Biochemist: The target is 4-hydroxybenzoyl-CoA thioesterase from an unclassified Streptomyces: MTKLPLFHSTVRPEWVDYNGHMSEAFYVLVFGHATDALMIETGLGSGYRESTGCSLYTVESHVRYLREVPEATHLAVRTRVLGAAERKARFVHEMYVVCEPGSEPLPDAGPVATTELLAVHVDQRAGRATEFPDTVRHRFSELTEAAPSWAGRSIRAVT

The starting minibinder is: GNDNIAEVTIDVPKFDEDKLRARLREIKAKGIREVTLRLVAKKDGDYRKMHQQLVNVQLAAALAVLQEGLKPLELSSVVR

This is the structural model for those sequences.
Amino acid sequence: MTKLPLFHSTVRPEWVDYNGHMSEAFYVLVFGHATDALMIETGLGSGYRESTGCSLYTVESHVRYLREVPEATHLAVRTRVLGAAERKARFVHEMYVVCEPGSEPLPDAGPVATTELLAVHVDQRAGRATEFPDTVRHRFSELTEAAPSWAGRSIRAVT
Amino acid sequence: GNDNIAEVTIDVPKFDEDKLRARLREIKAKGIREVTLRLVAKKDGDYRKMHQQLVNVQLAAALAVLQEGLKPLELSSVVR
């Protein structure tokens, strides 16, 4: 029962707008880095794409912006795999403020932003969806957990 | 409320940043400050190109909303 590590980031000065808060585009950037980390943890990193021609492509996403964060805020992104099917995976990211770089969010903290994603495993040469390798699908199965209450509004569960 | 939130749908293959900014200025002129963005991409056999286009439009649209002085509440995207 291996848990995914948190993805940590700190709000850079160039990410803030004129009111001193991180602009929405950079929430999406940080979430993109969290997706890259998930791909590494599941065996779908750059080496996999180079050797197989296959990769994971997001085909649906839904971002919610819940709270503003100022410059220098320390962030942790929790990734939850909600399920995987033959060719698709559904996962979410929850972005939290943390007190120190690399620390855990407090147990009762609410996220400052969330995203839901549906991604398809694609063979780039064939230009079509293809089955996950057994090892990758097994890894997704190990990581799968119950959907949080806020998930499932825009993106259907996979089975 | 709903009266103060505008929904903007972007047809990703036909994305035109100038048209989006003109629409956002109209929304702002009506006194609306908050926007929900919905991006719709077209299914294509070249998933890498389709995904890259979606990501590029997603970032450009979110930045445009901010630069026009509005606040995006939600951003969703779908390939149909």

All structures and mutation effects here are computed predictions, not measurements.

Would the binder bind better or worse after p.Glu74Gln?

Structural biologist: Worse, by prediction. Glu74, on the binder's third strand, lies against target His62 and hydrogen-bonds to it. The variant cannot be placed reliably, so its contacts offer no explanation. The starting design remains the template, the best so far and the base for the next mutation.

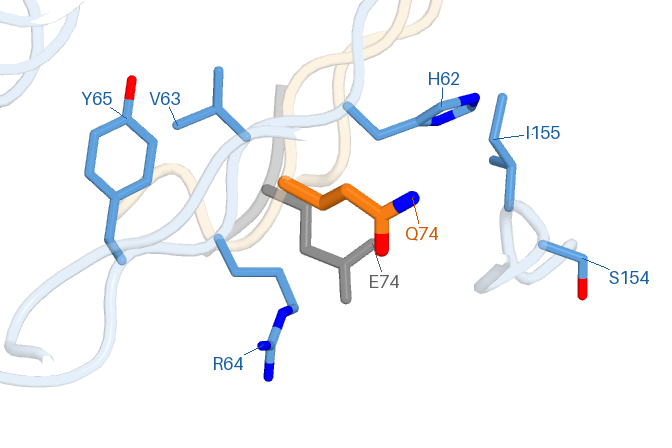
The p.Glu74Gln site, with the old side chain gray, the new one orange, and target residues including His62 and Arg64 blue. In every panel, a dashed line is a polar contact in that particular model; the text goes by what most predictions agree on, which may be fewer bonds.

Biochemist: Is p.Pro72Leu a gain, a loss or neutral for binding?

Structural biologist: A large predicted gain. Pro72, in a binder loop, touches target Glu24. Leucine keeps that contact and also reaches target Tyr65, probably giving the aromatic ring a hydrophobic partner. This becomes the template.

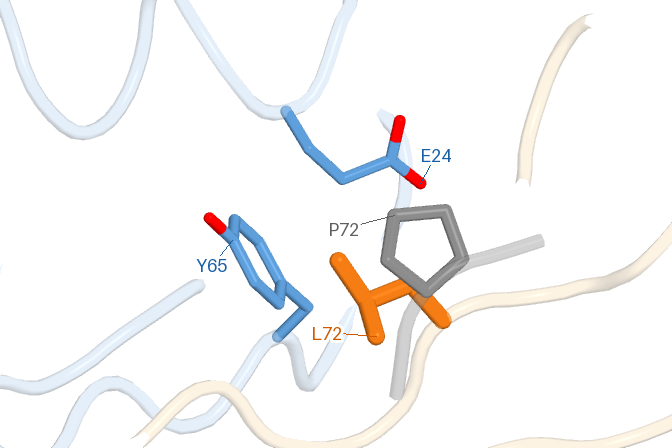
The p.Pro72Leu site with target Glu24 and Tyr65.

Biochemist: Would p.Leu59Phe hurt how the binder sticks?

Structural biologist: No, it is predicted to help. Leu59, on the binder's second helix, meets target Ala25. Phenylalanine adds target Phe26, suggesting useful aromatic packing, while binder Met50 gains contact with target Val59. The mutation carries forward.

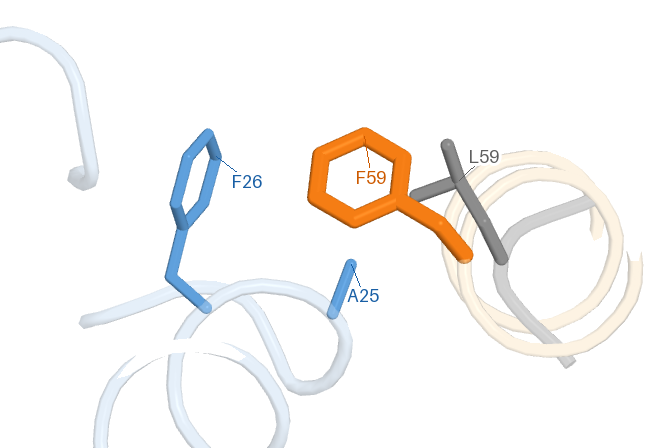
The p.Leu59Phe site with target Ala25 and Phe26.

Biochemist: Before I order p.Tyr47Trp, does it hurt binding?

Structural biologist: No, it is modelled as essentially neutral. Tyr47, on the second helix, rests against target Val59, Val120, Val122, Arg128 and Ala129, with a backbone hydrogen bond to Gly127. Tryptophan contacts target Tyr57, Val59 and Val122 and still bonds to Gly127. One aromatic apparently substitutes for another, and the template keeps tyrosine.

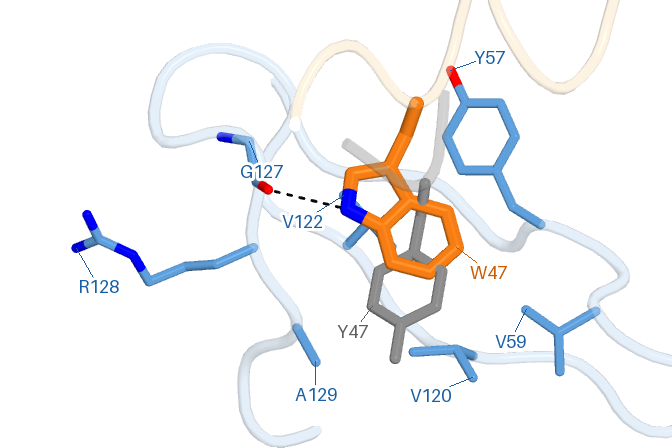
The p.Tyr47Trp site with target residues including Tyr57, Val59, Val122 and Gly127.

Biochemist: Is binding better or worse after p.Tyr47Asp?

Structural biologist: Far worse, the prediction says. Aspartate trades all of tyrosine's contacts for target Tyr57 alone, and binder Met50 and Leu54 lose target Val59. A short, charged side chain probably cannot cover this largely hydrophobic patch.

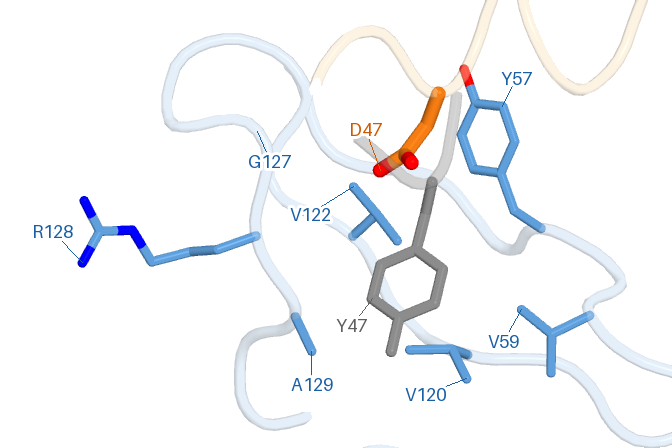
The p.Tyr47Asp site with target residues including Tyr57, Val59, Val120 and Val122.

Biochemist: How would you label p.Asp46Tyr: gain, loss or neutral?

Structural biologist: A predicted loss. Asp46, in a binder loop, only grazes target Gly127, and tyrosine only grazes target Gln124. Neighbouring binder Tyr47 rearranges its contacts, losing its backbone bond to Gly127, but that need not be the cause.

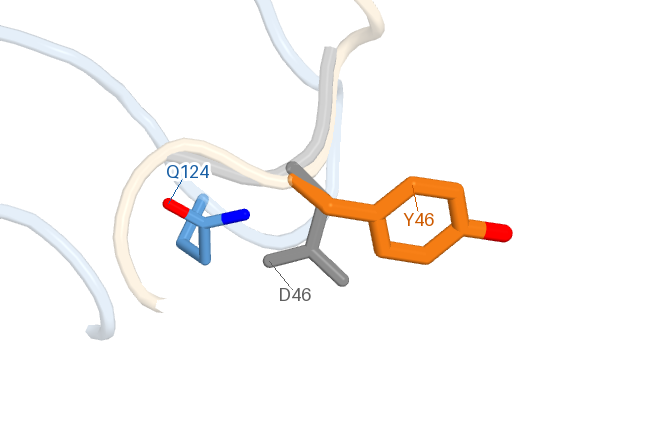
The p.Asp46Tyr site with target Gln124, the old binder overlaid on the new pose.

Biochemist: Would p.Ser76Lys weaken the binder's hold?

Structural biologist: No, no real effect is expected. Serine and lysine both lie against target His62 from the third strand, so there seems to be room for a longer side chain. The template keeps serine.

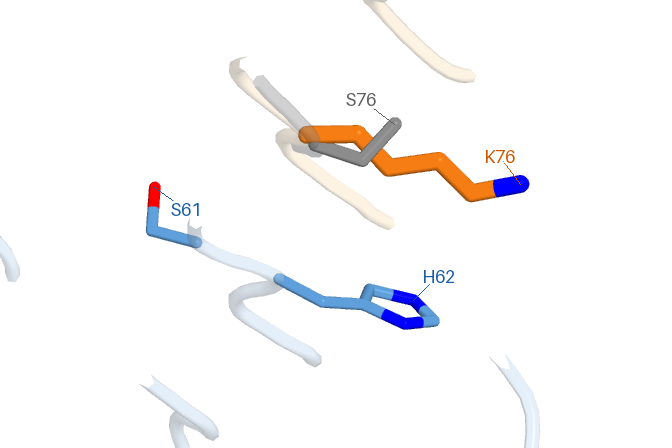
The p.Ser76Lys site with target Ser61 and His62.

Biochemist: Before p.Ser77Asn goes on the order sheet, does it hurt binding?

Structural biologist: Yes, predicted binding suffers. Binder Ser77 pairs backbone to backbone with target Ser61. Asparagine keeps that bond and adds another to Ser61, but binder Met50 and Val79 lose their packing against target Val59. Asparagine may fit the paired strands less comfortably.

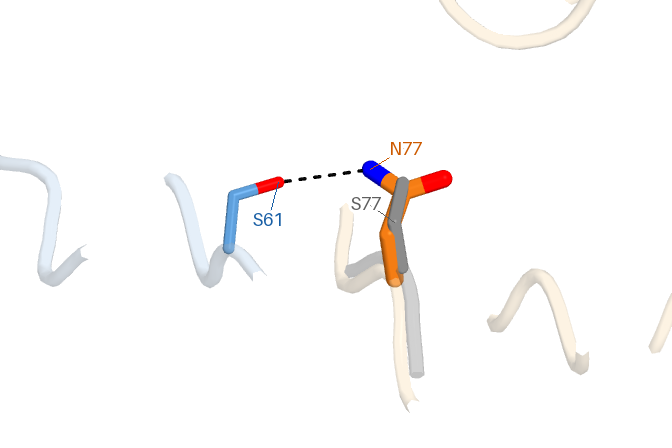
The p.Ser77Asn site with target Ser61.

Biochemist: Would the binder do better or worse with p.Leu72Ala?

Structural biologist: Worse, according to the prediction. Alanine in this loop still touches target Glu24 and Tyr65, but presumably buries less of them than leucine does. Binder Met50 also loses target Val59. Leucine stays.

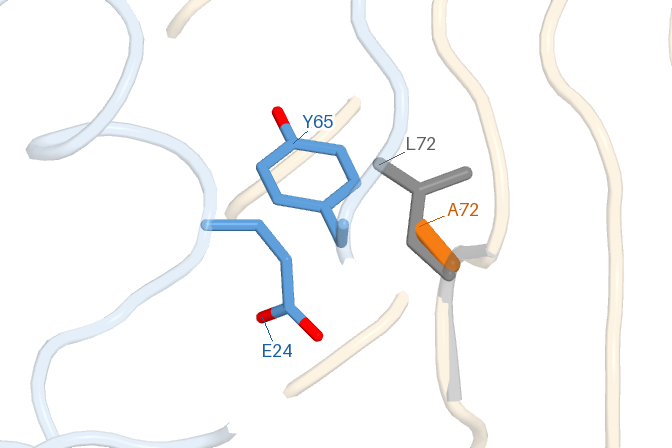
The p.Leu72Ala site with target Glu24 and Tyr65.

Biochemist: Gain, loss or neutral for p.Asp46Ser?

Structural biologist: A computed loss. Aspartate's faint touch on target Gly127 gives way to no consistent contact. With both serine and tyrosine faring worse, aspartate may help by stabilizing the start of the binder's second helix, though the contacts do not establish that.

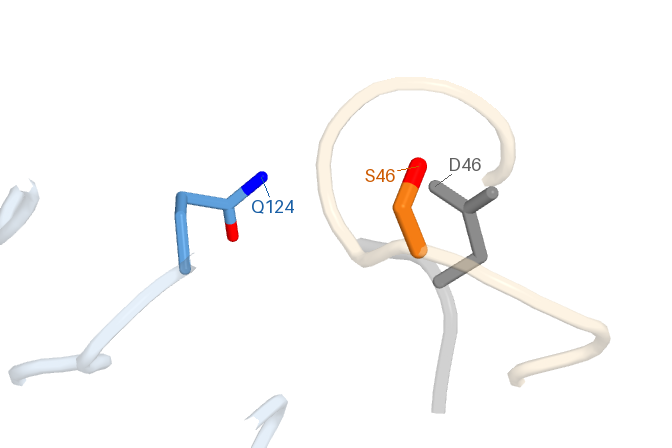
The p.Asp46Ser site with target Gln124, the old binder overlaid on the new pose.

Biochemist: Would p.His51Trp hurt how the binder sticks?

Structural biologist: No, predicted binding is similar. His51, on the second helix, leans on target Tyr57 and hydrogen-bonds to target Thr58. Tryptophan keeps only the Tyr57 contact, so either those bonds are dispensable or the larger ring compensates. The template keeps histidine.

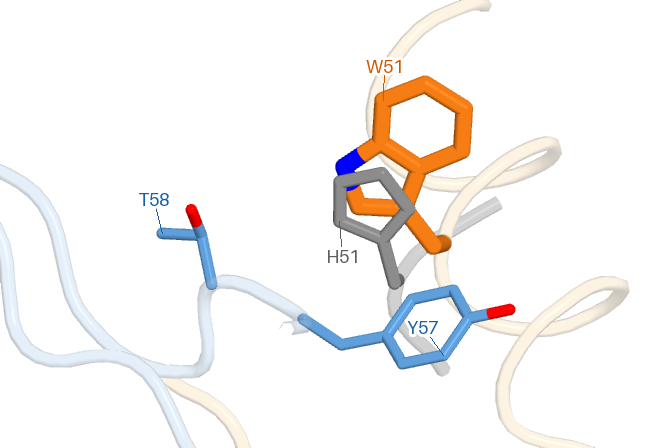
The p.His51Trp site with target Tyr57 and Thr58.

Biochemist: Before I order p.Leu66Ser, does it harm binding?

Structural biologist: No, it is predicted to help. Leu66, on the second helix, sits against target Asp17 and Ser23, its backbone bonding to Tyr18. Serine instead hydrogen-bonds to Asp17, and a polar group plausibly suits that acidic loop residue better. Binder Asp46 also gains a bond to target Gln124. This is the new template.

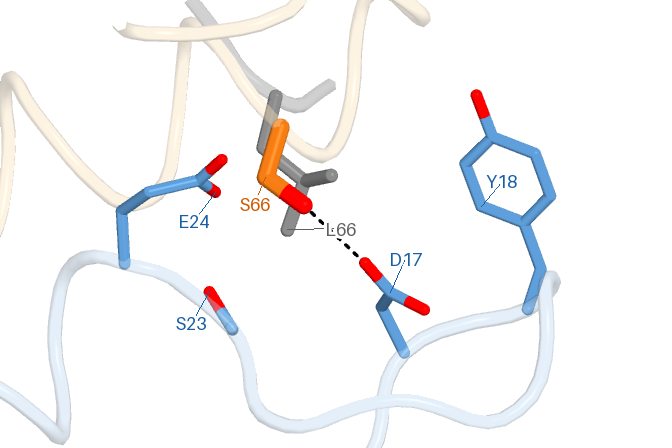
The p.Leu66Ser site with target Asp17, Tyr18, Ser23 and Glu24.

Biochemist: Better or worse binding after p.Gly45Ala?

Structural biologist: Neither, it is expected to be similar. Both residues merely brush target Gln124 and Gly127 from a binder loop, so the added methyl seems to offer little. Glycine stays.

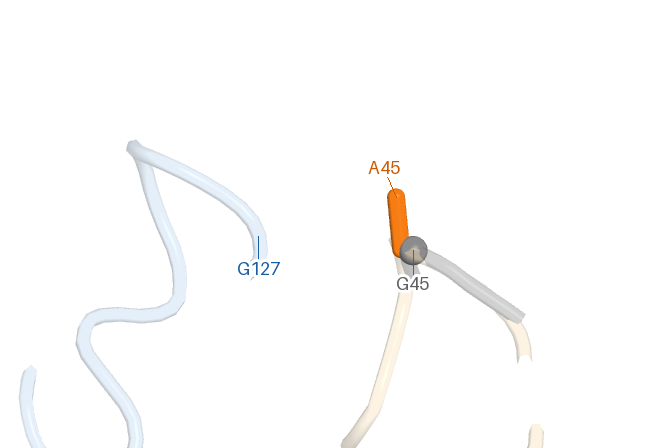
The p.Gly45Ala site with target Gly127.

Biochemist: Does p.Ser77Val count as gain, loss or neutral?

Structural biologist: Neutral, as modelled. In this template, binder Ser77 bonds to target Ser61 through both backbone and side chain. Valine, which suits strands, keeps only the backbone pairing, suggesting the hydroxyl is optional. The template is unchanged.

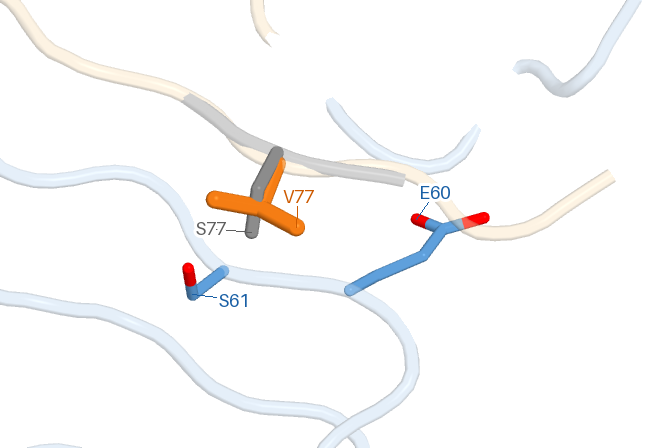
The p.Ser77Val site with target Glu60 and Ser61.

Biochemist: Would p.Ser66Arg loosen the binder's hold?

Structural biologist: No, little change is predicted. Arginine replaces serine's hydrogen bond to target Asp17 with salt bridges to Asp17 and Glu24, and also contacts target Tyr18. The cost of desolvating and ordering a long side chain may offset these additions. Serine stays.

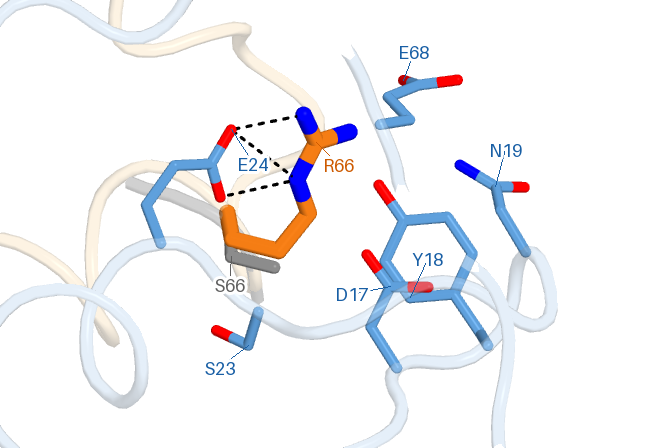
The p.Ser66Arg site with target residues including Asp17, Tyr18 and Glu24.

Biochemist: Before I put p.Glu74Arg on the order sheet, does it hurt binding?

Structural biologist: No, it is computed to be essentially neutral. Binder Glu74 bonds to target His62 and touches target Arg64. Arginine loses His62 and lies against Arg64 despite their like charges. Binder Ser76 picks up a bond to His62, which may compensate. The template keeps glutamate.

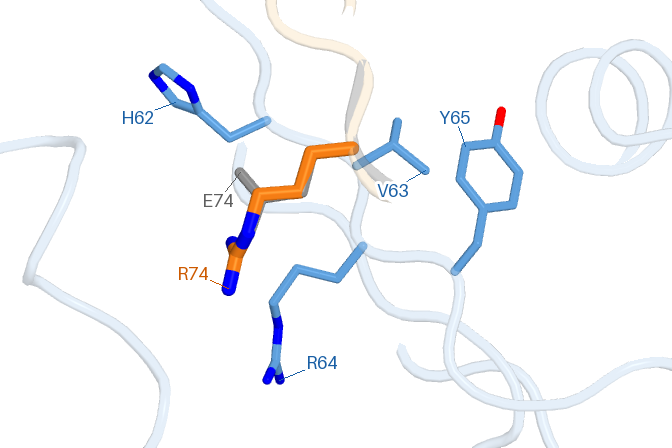
The p.Glu74Arg site with target His62, Val63, Arg64 and Tyr65.

Biochemist: Which design comes out best overall?

Structural biologist: The one combining p.Pro72Leu, p.Leu59Phe and p.Leu66Ser, which ranks far above the start and has a confidently predicted interface: GNDNIAEVTIDVPKFDEDKLRARLREIKAKGIREVTLRLVAKKDGDYRKMHQQLVNVQFAAALAVSQEGLKLLELSSVVR

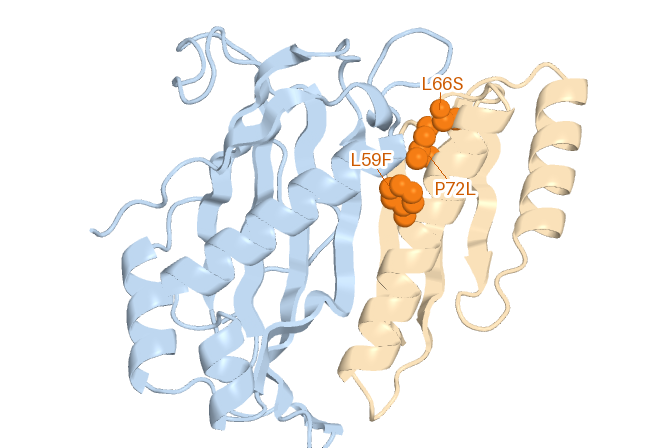
The whole final complex, with the target pale blue, the binder pale orange, and side chains that differ from the start as orange spheres.

Biochemist: What does this target want from a binder?

Structural biologist: The predictions favor backbone pairing along the target's strand, with binder Leu73, Leu75, Ser77 and Val79 bonding to target Tyr65, Val63, Ser61 and Val59. Around that, they favor hydrophobic bulk: leucine at binder position 72 against target Tyr65, phenylalanine at 59 against target Ala25 and Phe26, and a large aromatic at 47 near target Tyr57 and Val122. Binder position 66, facing target Asp17, does better with polar serine or arginine than with leucine.

In the binder, they disfavor aspartate at 47, proline or alanine at 72, asparagine at 77 and, for less clear reasons, glutamine at 74 and tyrosine or serine in place of Asp46. Positions 45, 51 and 76 tolerate the replacements tried, and extra hydrogen bonds or salt bridges do not by themselves promise better predicted binding.